Q: What is the target, and where is its site?

A: It is a RelE/ParE family toxin from a type II toxin-antitoxin system of Aeromicrobium sp., possibly one domain of it. The site is a mostly helical surface mixing hydrophobic and charged side chains. All structures and binding effects here are inferred by computation, not measured.

Q: The target sequence is: MSDFRLSSAAEDGIVNILRQSHEVFGERVRLAYEALLTTSLHDAARHRDQPDIAIRRPELGDDVYVWHLRRSRDRSPGGAVKQPRHFVVYKIERDTILIGRVLHDSMELSRHFDDTAWE

The starting binder, a nanobody, is: QVQLAESGGGLVQPGGSLRLSCSASGGFSSMKIVGWYRQAPGKQRELVASIDFLSGDKTNYADSVKGRFTISRDNVEKRVYLEMNNLKPEDTAVYYCNAERWSGDYWGQGTQVTVSS

The two are predicted to dock like this:
Amino acid sequence: MSDFRLSSAAEDGIVNILRQSHEVFGERVRLAYEALLTTSLHDAARHRDQPDIAIRRPELGDDVYVWHLRRSRDRSPGGAVKQPRHFVVYKIERDTILIGRVLHDSMELSRHFDDTAWE
Amino acid sequence: QVQLAESGGGLVQPGGSLRLSCSASGGFSSMKIVGWYRQAPGKQRELVASIDFLSGDKTNYADSVKGRFTISRDNVEKRVYLEMNNLKPEDTAVYYCNAERWSGDYWGQGTQVTVSS
Repeated sequence: MSDFRLSSAAEDGIVNILRQSHEVFGERVRLAYEALLTTSLHDAARHRDQPDIAIRRPELGDDVYVWHLRRSRDRSPGGAVKQPRHFVVYKIERDTILIGRVLHDSMELSRHFDDTAWE
Repeated sequence: QVQLAESGGGLVQPGGSLRLSCSASGGFSSMKIVGWYRQAPGKQRELVASIDFLSGDKTNYADSVKGRFTISRDNVEKRVYLEMNNLKPEDTAVYYCNAERWSGDYWGQGTQVTVSS
């Protein structure tokens, strides 16, 4: 994970997503979703070298970007997750990608995102 | 920054029992796995027991401690325990708590366990 850093909120979100996935769908599905999420974090980090892949969300703040997990689905090892429902919220700080949150795509973004997400 | 603190070590006779405790600043709610490791003088640090929070608290044990040691957690007290029974001189070591998050892992300072008559 040398290409990015995770905020505390992103750490908490990832663990909660995976714990819930295990509880509802079992270990096989959780492992597949974990692999997809890992691939998605690395894919978002490619923004540093390939800025044209960026999808900006200015309503979340200046230079805030998102990466929906579905964009990484076909590159994920361990089996396909058919309907991924999360996206990664990140920005570039100096020369590193800072992951602020991992959120469900049905959430109202402004209610779940504030300046503390980057801490 | 997570800070881990171990307690419960000490001197005990062979066949005795000890209960180690690990606490984390902010609790364990965002941890993937918590484990107990030990290091005897002149030896490499080795895994003793672990509890996997993502898999419904699935536990794992080193063969040398199976049936004698039990790892558990307490969500109310926000602690992870290692109950050590039927202790043997070969269990003498510094015991370390390790907690793994997605971004890396954290170590405590260790607590000495000495099993001697």

Where do they meet?

A: With each chain numbered sequentially, the binder's CDR1 lies by target Asp12, its CDR2 by Val15, Leu18, His22 and Arg30, and its CDR3 around Glu11 and Ile14. Each design mutates the best so far, called the parent.

Q: What do S55T and R101N do? Ser55 in CDR2 rests against target His22, and Arg101 in CDR3 against Glu11.

A: The pair is predicted to be neutral, so the parent stays. Thr55 still meets His22, while Asn101 only grazes Glu11. The binder's Ser30 and Trp102 also lose contacts, at no apparent cost.

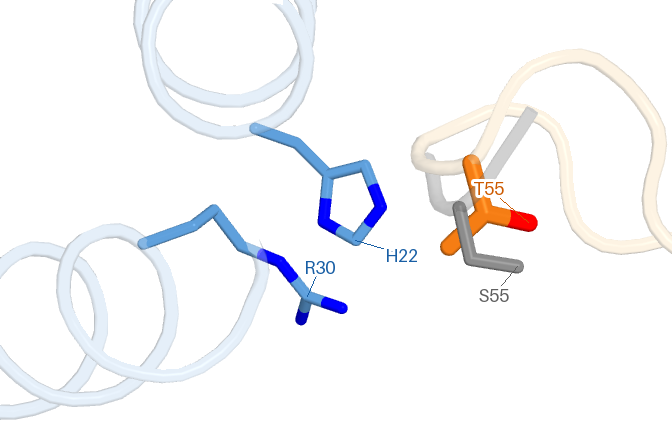
S55T near target His22 and Arg30, with the old side chain gray, the new one orange and target residues blue. Here and below, any dashes link polar atoms that lie close in one sampled model; the text goes by what most predictions agree on, which may be fewer bonds.

Q: And S30R, F53W, R101H and S103L? Ser30 in CDR1 touches target Asp12, and Phe53 in CDR2 brushes Arg19. Arg101 and Ser103 engage Glu11, the serine through hydrogen bonds.

A: This design ranks lower. The binder's Arg30 forms salt bridges with Glu11 and Asp12, and Trp53 stays peripheral. However, His101 hardly reaches Glu11, Leu103 lies against target Phe4, and binder Trp102 loses its backbone bond to Glu11. Losing CDR3's hold on that glutamate may outweigh the gains.

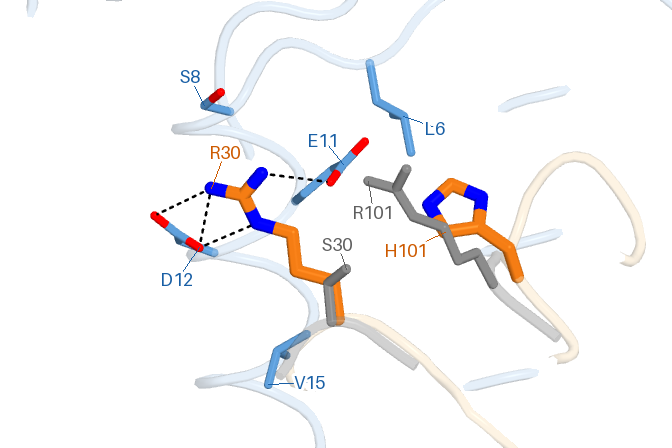
S30R and R101H near target Ser8, Glu11 and Asp12, with the old binder laid onto the new pose.

Q: What about S29T and S103D? Ser29 in CDR1 skims target Val15 and Arg19, and Ser103 hydrogen-bonds to Glu11.

A: Predicted affinity is much lower, and no reliable pose emerges. Aspartate would put a negative charge beside Glu11, a plausible source of repulsion, though S29T may contribute.

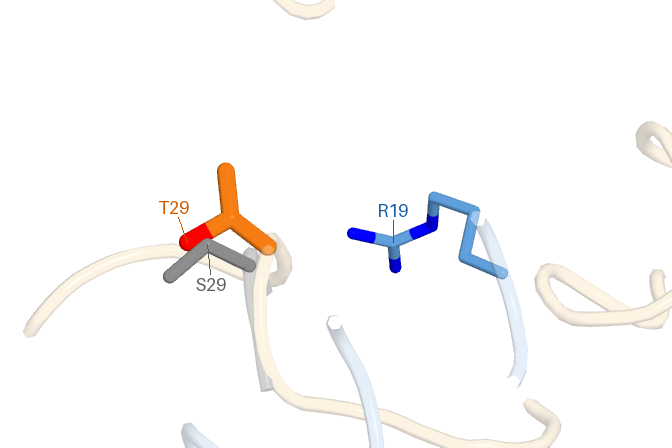
S29T near target Arg19, with the variant laid onto the parent's pose.

Q: How do S30D, F53M, L54P and G56A fare? Ser30 touches target Asp12, Phe53 grazes Arg19, and Leu54 in CDR2 packs against Val15, Leu18 and Arg30. Gly56 has no consistent partner.

A: They rank far lower, with no trustworthy placement. Asp30 would face an acidic patch, while proline would remove leucine's packing and constrain the loop. Either could be responsible.

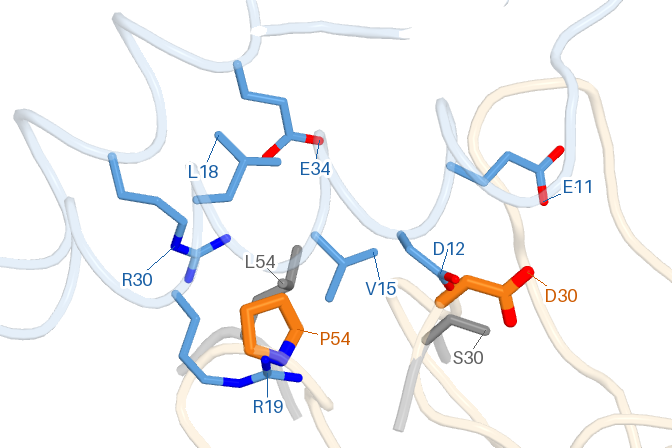
S30D and L54P near target Glu11, Asp12, Val15, Leu18 and Arg30.

Q: What happens with S55Y and W102K? Ser55 meets target His22. Trp102 in CDR3 covers Leu6, Ile14, Leu18, Glu34 and Leu41, and its backbone bonds to Glu11.

A: The combination is predicted to be strongly deleterious, and its pose is uncertain. Lysine probably suits that largely hydrophobic patch poorly, and tyrosine may be too bulky beside His22.

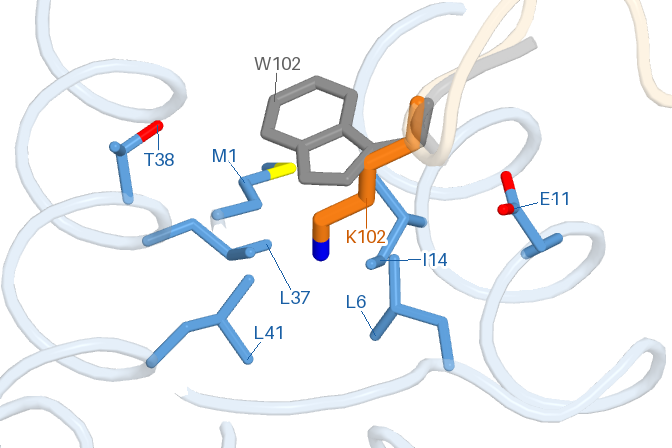
W102K near target Leu6, Ile14 and Leu41, with the variant laid onto the parent's pose.

Q: And F53I with R101I? Phe53 is at the edge of target Arg19, and Arg101 lies against Glu11.

A: Predicted affinity is lower, without a dependable pose. Isoleucine cannot complement Glu11's charge, but neither can the asparagine tolerated earlier. Two branched side chains might disturb the loops, though the contacts offer no explanation.

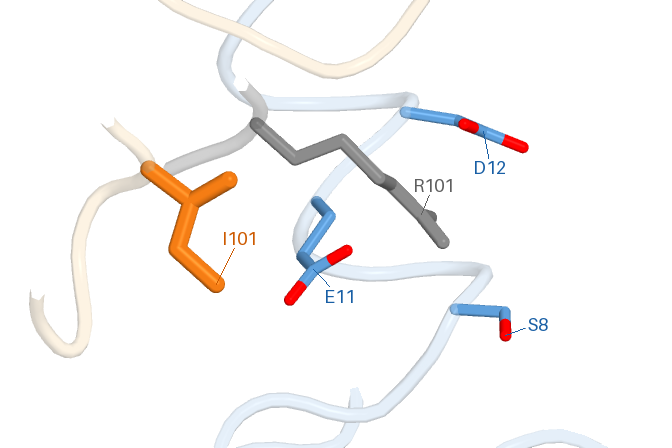
R101I near target Ser8, Glu11 and Asp12.

Q: What of F53Q and W102Y? Phe53 makes only glancing contact with target Arg19, while Trp102 spans the patch around Ile14 and reaches Glu34.

A: This design ranks higher and becomes the parent. Gln53 gains a hydrogen bond to Arg19 involving the backbone. Tyr102 keeps Ile14, Leu18 and the backbone bond to Glu11, and hydrogen-bonds to Glu34. Binder Ser55 also bonds to target Arg30. These polar links may outweigh the reduced packing, but neither mutation can be credited alone.

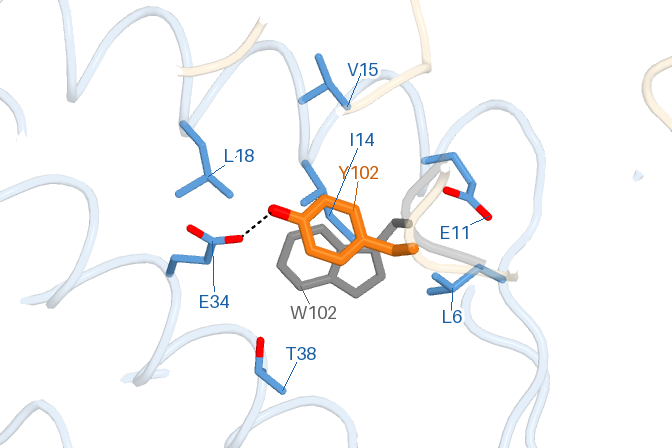
W102Y near target Glu11, Ile14, Leu18 and Glu34.

Q: How about S30T, L54F, R101K and Y102W? Ser30 touches target Asp12, and Leu54 meets Val15 and Leu18. Arg101 now forms a salt bridge with Glu11, and Tyr102 bonds to Glu11 and Glu34.

A: The design ranks far lower and cannot be placed with confidence. Tryptophan gives up tyrosine's hydroxyl, yet it fits in the starting design. That casts suspicion on the other mutations, perhaps the larger, rigid ring at 54.

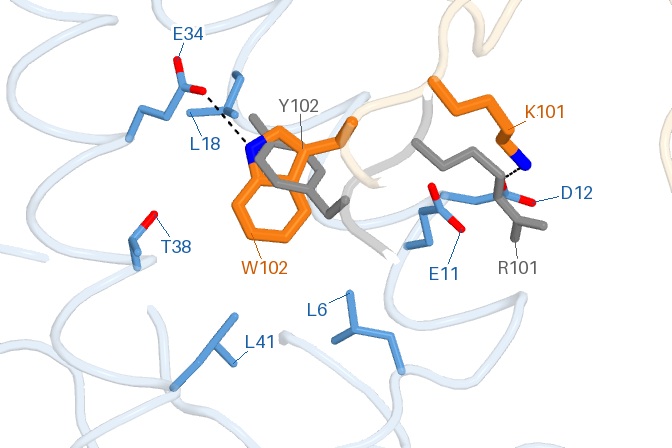
Y102W and R101K near target Glu11, Leu18 and Glu34.

Q: What comes of S30R, Q53F, R101G and Y102I? The parent's residues engage target Asp12, Arg19, Glu11 and the patch around Ile14, respectively.

A: Predicted affinity is about unchanged, and the parent is kept. Binder Arg30 hydrogen-bonds to Ser8 and forms a salt bridge with Glu11. Ile102 packs against Leu6, Ile14 and Val15, and binder Lys32 pairs with Glu34. Meanwhile Phe53 loses the bond to Arg19 and Gly101 has no stable contact, so gains and losses may cancel.

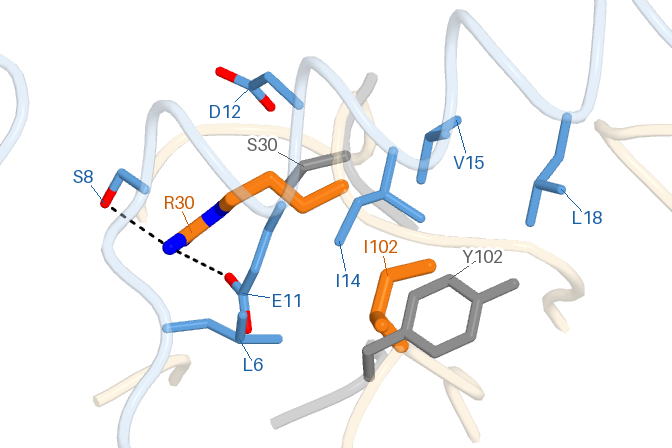
Y102I and S30R near target Leu6, Ser8, Glu11, Asp12 and Ile14.

Q: And L54D with S55Q? Leu54 sits on target Val15 and Leu18, and Ser55 hydrogen-bonds to target Arg30.

A: These are predicted to be highly deleterious, leaving no credible pose. Despite the target's nearby arginines, a carboxylate on that hydrophobic surface probably pays heavily for shedding water. The longer Gln55 may add to the cost.

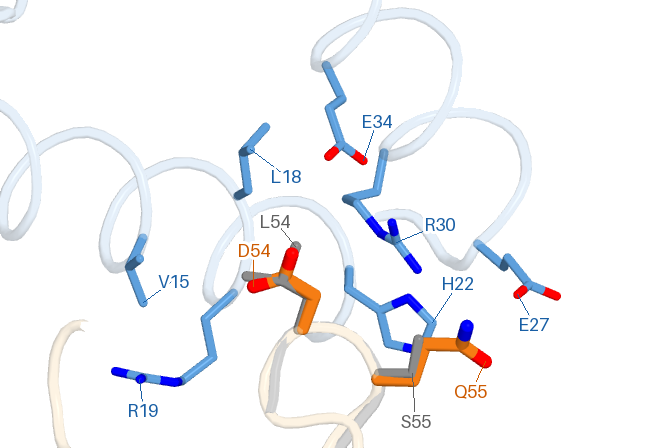
L54D and S55Q near target Val15, Leu18, His22 and Arg30, with the variant laid onto the parent's pose.

Q: What about S30R, M31A, S55A and Y102I? Ser30 meets target Asp12, Met31 in CDR1 brushes Val15, and Ser55 bonds to target Arg30. Tyr102 contacts Glu11, Ile14, Leu18 and Glu34.

A: The set is predicted to be beneficial, making this the new parent. Binder Arg30 bonds to Ser8 and forms a salt bridge with Asp12. Ala31 has no lasting contact, Ala55 rests on His22, and Ile102 packs against Leu6 and Ile14. Binder Lys32 pairs with Glu34, and binder Asp52 with target Arg30, albeit close to the like-charged Glu27. The earlier neutral design also has S30R and Y102I, so keeping Gln53 and Arg101, or adding the alanines, probably makes the difference.

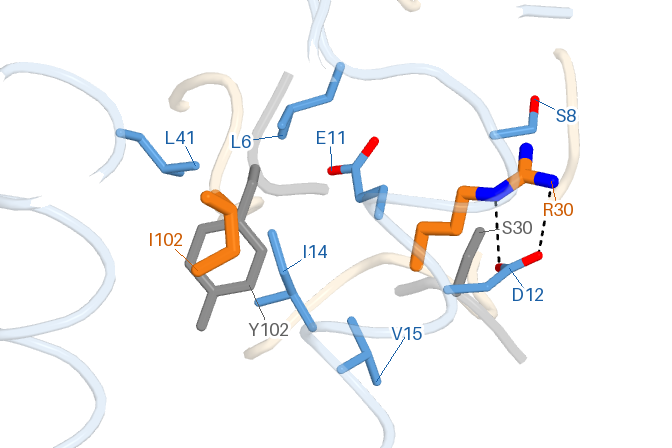
Y102I and S30R near target Leu6, Ser8, Glu11, Asp12 and Ile14.

Q: How do R30E, Q53D, L54I and S103T compare? Binder Arg30 pairs with target Asp12, and Gln53 bonds to Arg19. Leu54 covers Val15, Leu18, Arg19 and target Arg30, while Ser103 bonds to Glu11.

A: They rank much lower. Asp53 gains a salt bridge with Arg19, and Ile54 still packs. But Glu30 brings negative charge close to Glu11, Thr103 trades its hydrogen bond for contact with Leu6, and binder Asp52 loses its salt bridge. The charge reversal is a likely contributor.

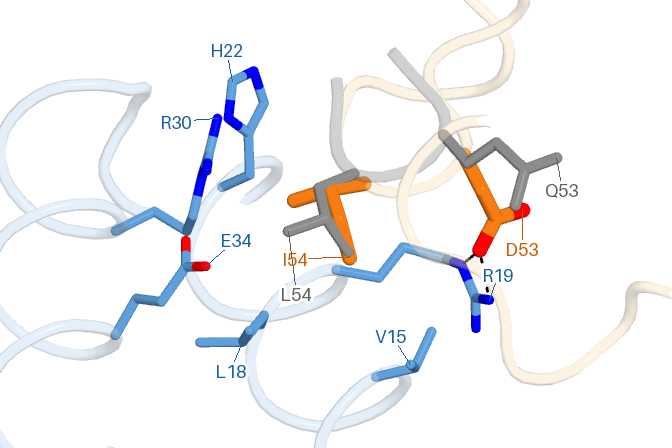
L54I and Q53D near target Val15, Leu18, Arg19, His22 and Arg30.

Q: What do Q53Y and A55T do? Gln53 hydrogen-bonds to target Arg19, and Ala55 lies against His22.

A: Predicted affinity is lower. Thr55 keeps His22, but Tyr53 only skims Arg19, and binder Asp52 no longer pairs with target Arg30. Threonine is tolerated in an earlier design, so the lost bond at 53 seems the likelier cause.

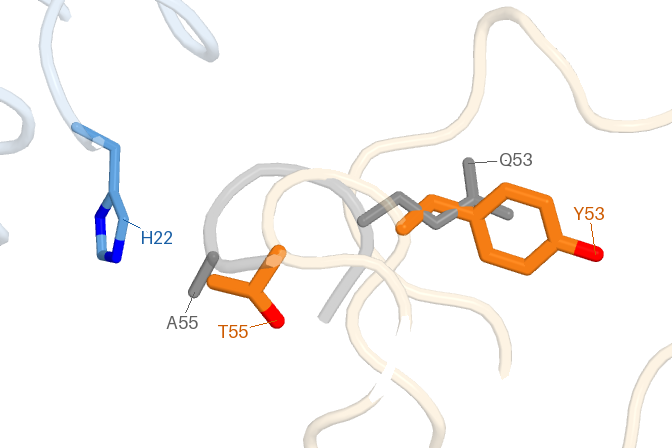
A55T and Q53Y, with target His22 drawn.

Q: And S29A, R30V, D52S and I102V? Ser29 grazes target Val15 and Arg19. Binder Arg30 pairs with Asp12, Asp52 in CDR2 pairs with target Arg30, and Ile102 meets Leu6 and Ile14.

A: This design ranks far lower, with no convincing pose. It removes both charged side chains and shrinks the hydrophobic one at 102, so several losses may add up.

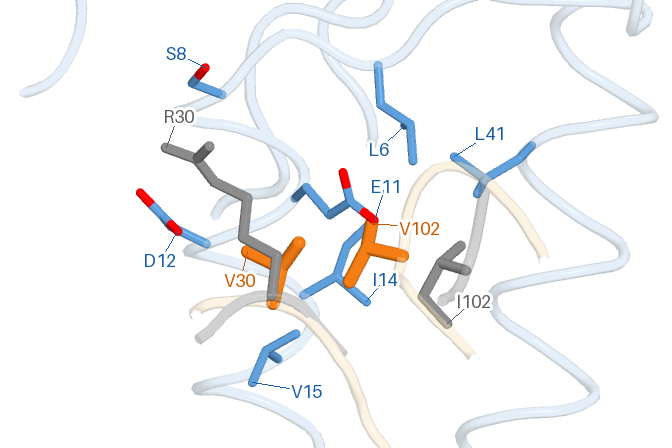
R30V and I102V near target Leu6, Glu11, Asp12 and Ile14, with the variant laid onto the parent's pose.

Q: What about S29Y, K32H, L54I and A55L? Ser29 is marginal to target Val15 and Arg19, and Lys32 in CDR1 pairs with Glu34. Leu54 covers the Val15 and Leu18 patch, and Ala55 touches His22.

A: Predicted affinity is far lower, and the placement is unresolved. Histidine, shorter and mostly uncharged, would struggle to keep the salt bridge, while larger residues at 29 and 55 may crowd the interface.

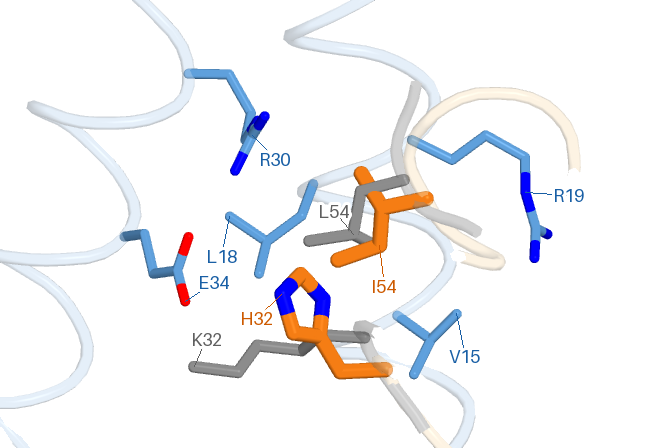
L54I and K32H near target Val15, Leu18, Arg30 and Glu34.

Q: How do R30K, A55T, R101K and I102L fare? The binder's Arg30 and Arg101 pair with target Asp12 and Glu11. Ala55 meets His22, and Ile102 meets Leu6 and Ile14.

A: Though conservative, they are predicted to be strongly deleterious. Both lysines keep their salt bridges, and Thr55 keeps His22. Leu102 leaves Leu6 and contacts Ile14, Glu34 and Leu37, while binder Asp52 loses its salt bridge and Ser103 its bond to Glu11. A shifted fit may contribute, but the contacts hardly explain so large a drop.

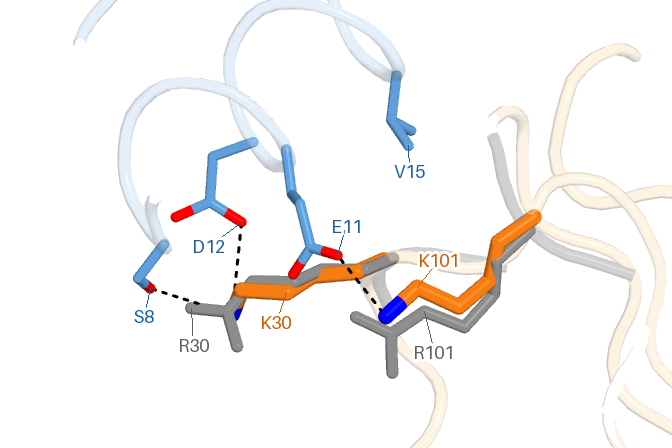
R30K and R101K near target Ser8, Glu11 and Asp12.

Q: Which design is best overall?

A: The one carrying S30R, M31A, F53Q, S55A and W102I relative to the start. It ranks far higher than the starting design, with moderate confidence in its predicted interface.

Its sequence is: QVQLAESGGGLVQPGGSLRLSCSASGGFSRAKIVGWYRQAPGKQRELVASIDQLAGDKTNYADSVKGRFTISRDNVEKRVYLEMNNLKPEDTAVYYCNAERISGDYWGQGTQVTVSS

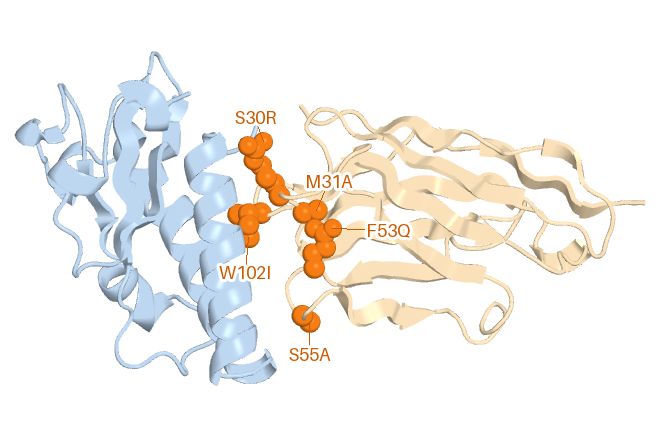
The final complex, with the target pale blue, the binder pale orange and side chains that differ from the start as orange spheres.

Q: What does this target want from a binder?

A: The predictions favor two hydrophobic anchors surrounded by complementary charges. Binder Leu54 covers target Val15 and Leu18, and position 102 needs a substantial hydrophobic side chain against Ile14, with isoleucine in the best design. Arginines at binder positions 30 and 101, along with Ser103, serve the acidic Glu11 and Asp12. Binder Lys32 pairs with Glu34, and binder Asp52 with target Arg30. Glutamine suits position 53 beside Arg19, and a small residue suits 55 beside His22.

The predictions disfavor acids at 30 or 103, charges at either anchor, and bulk at 55. Every design replacing Leu54 or Ser103 ranks lower. Because the mutations all come in groups, these preferences remain inferences.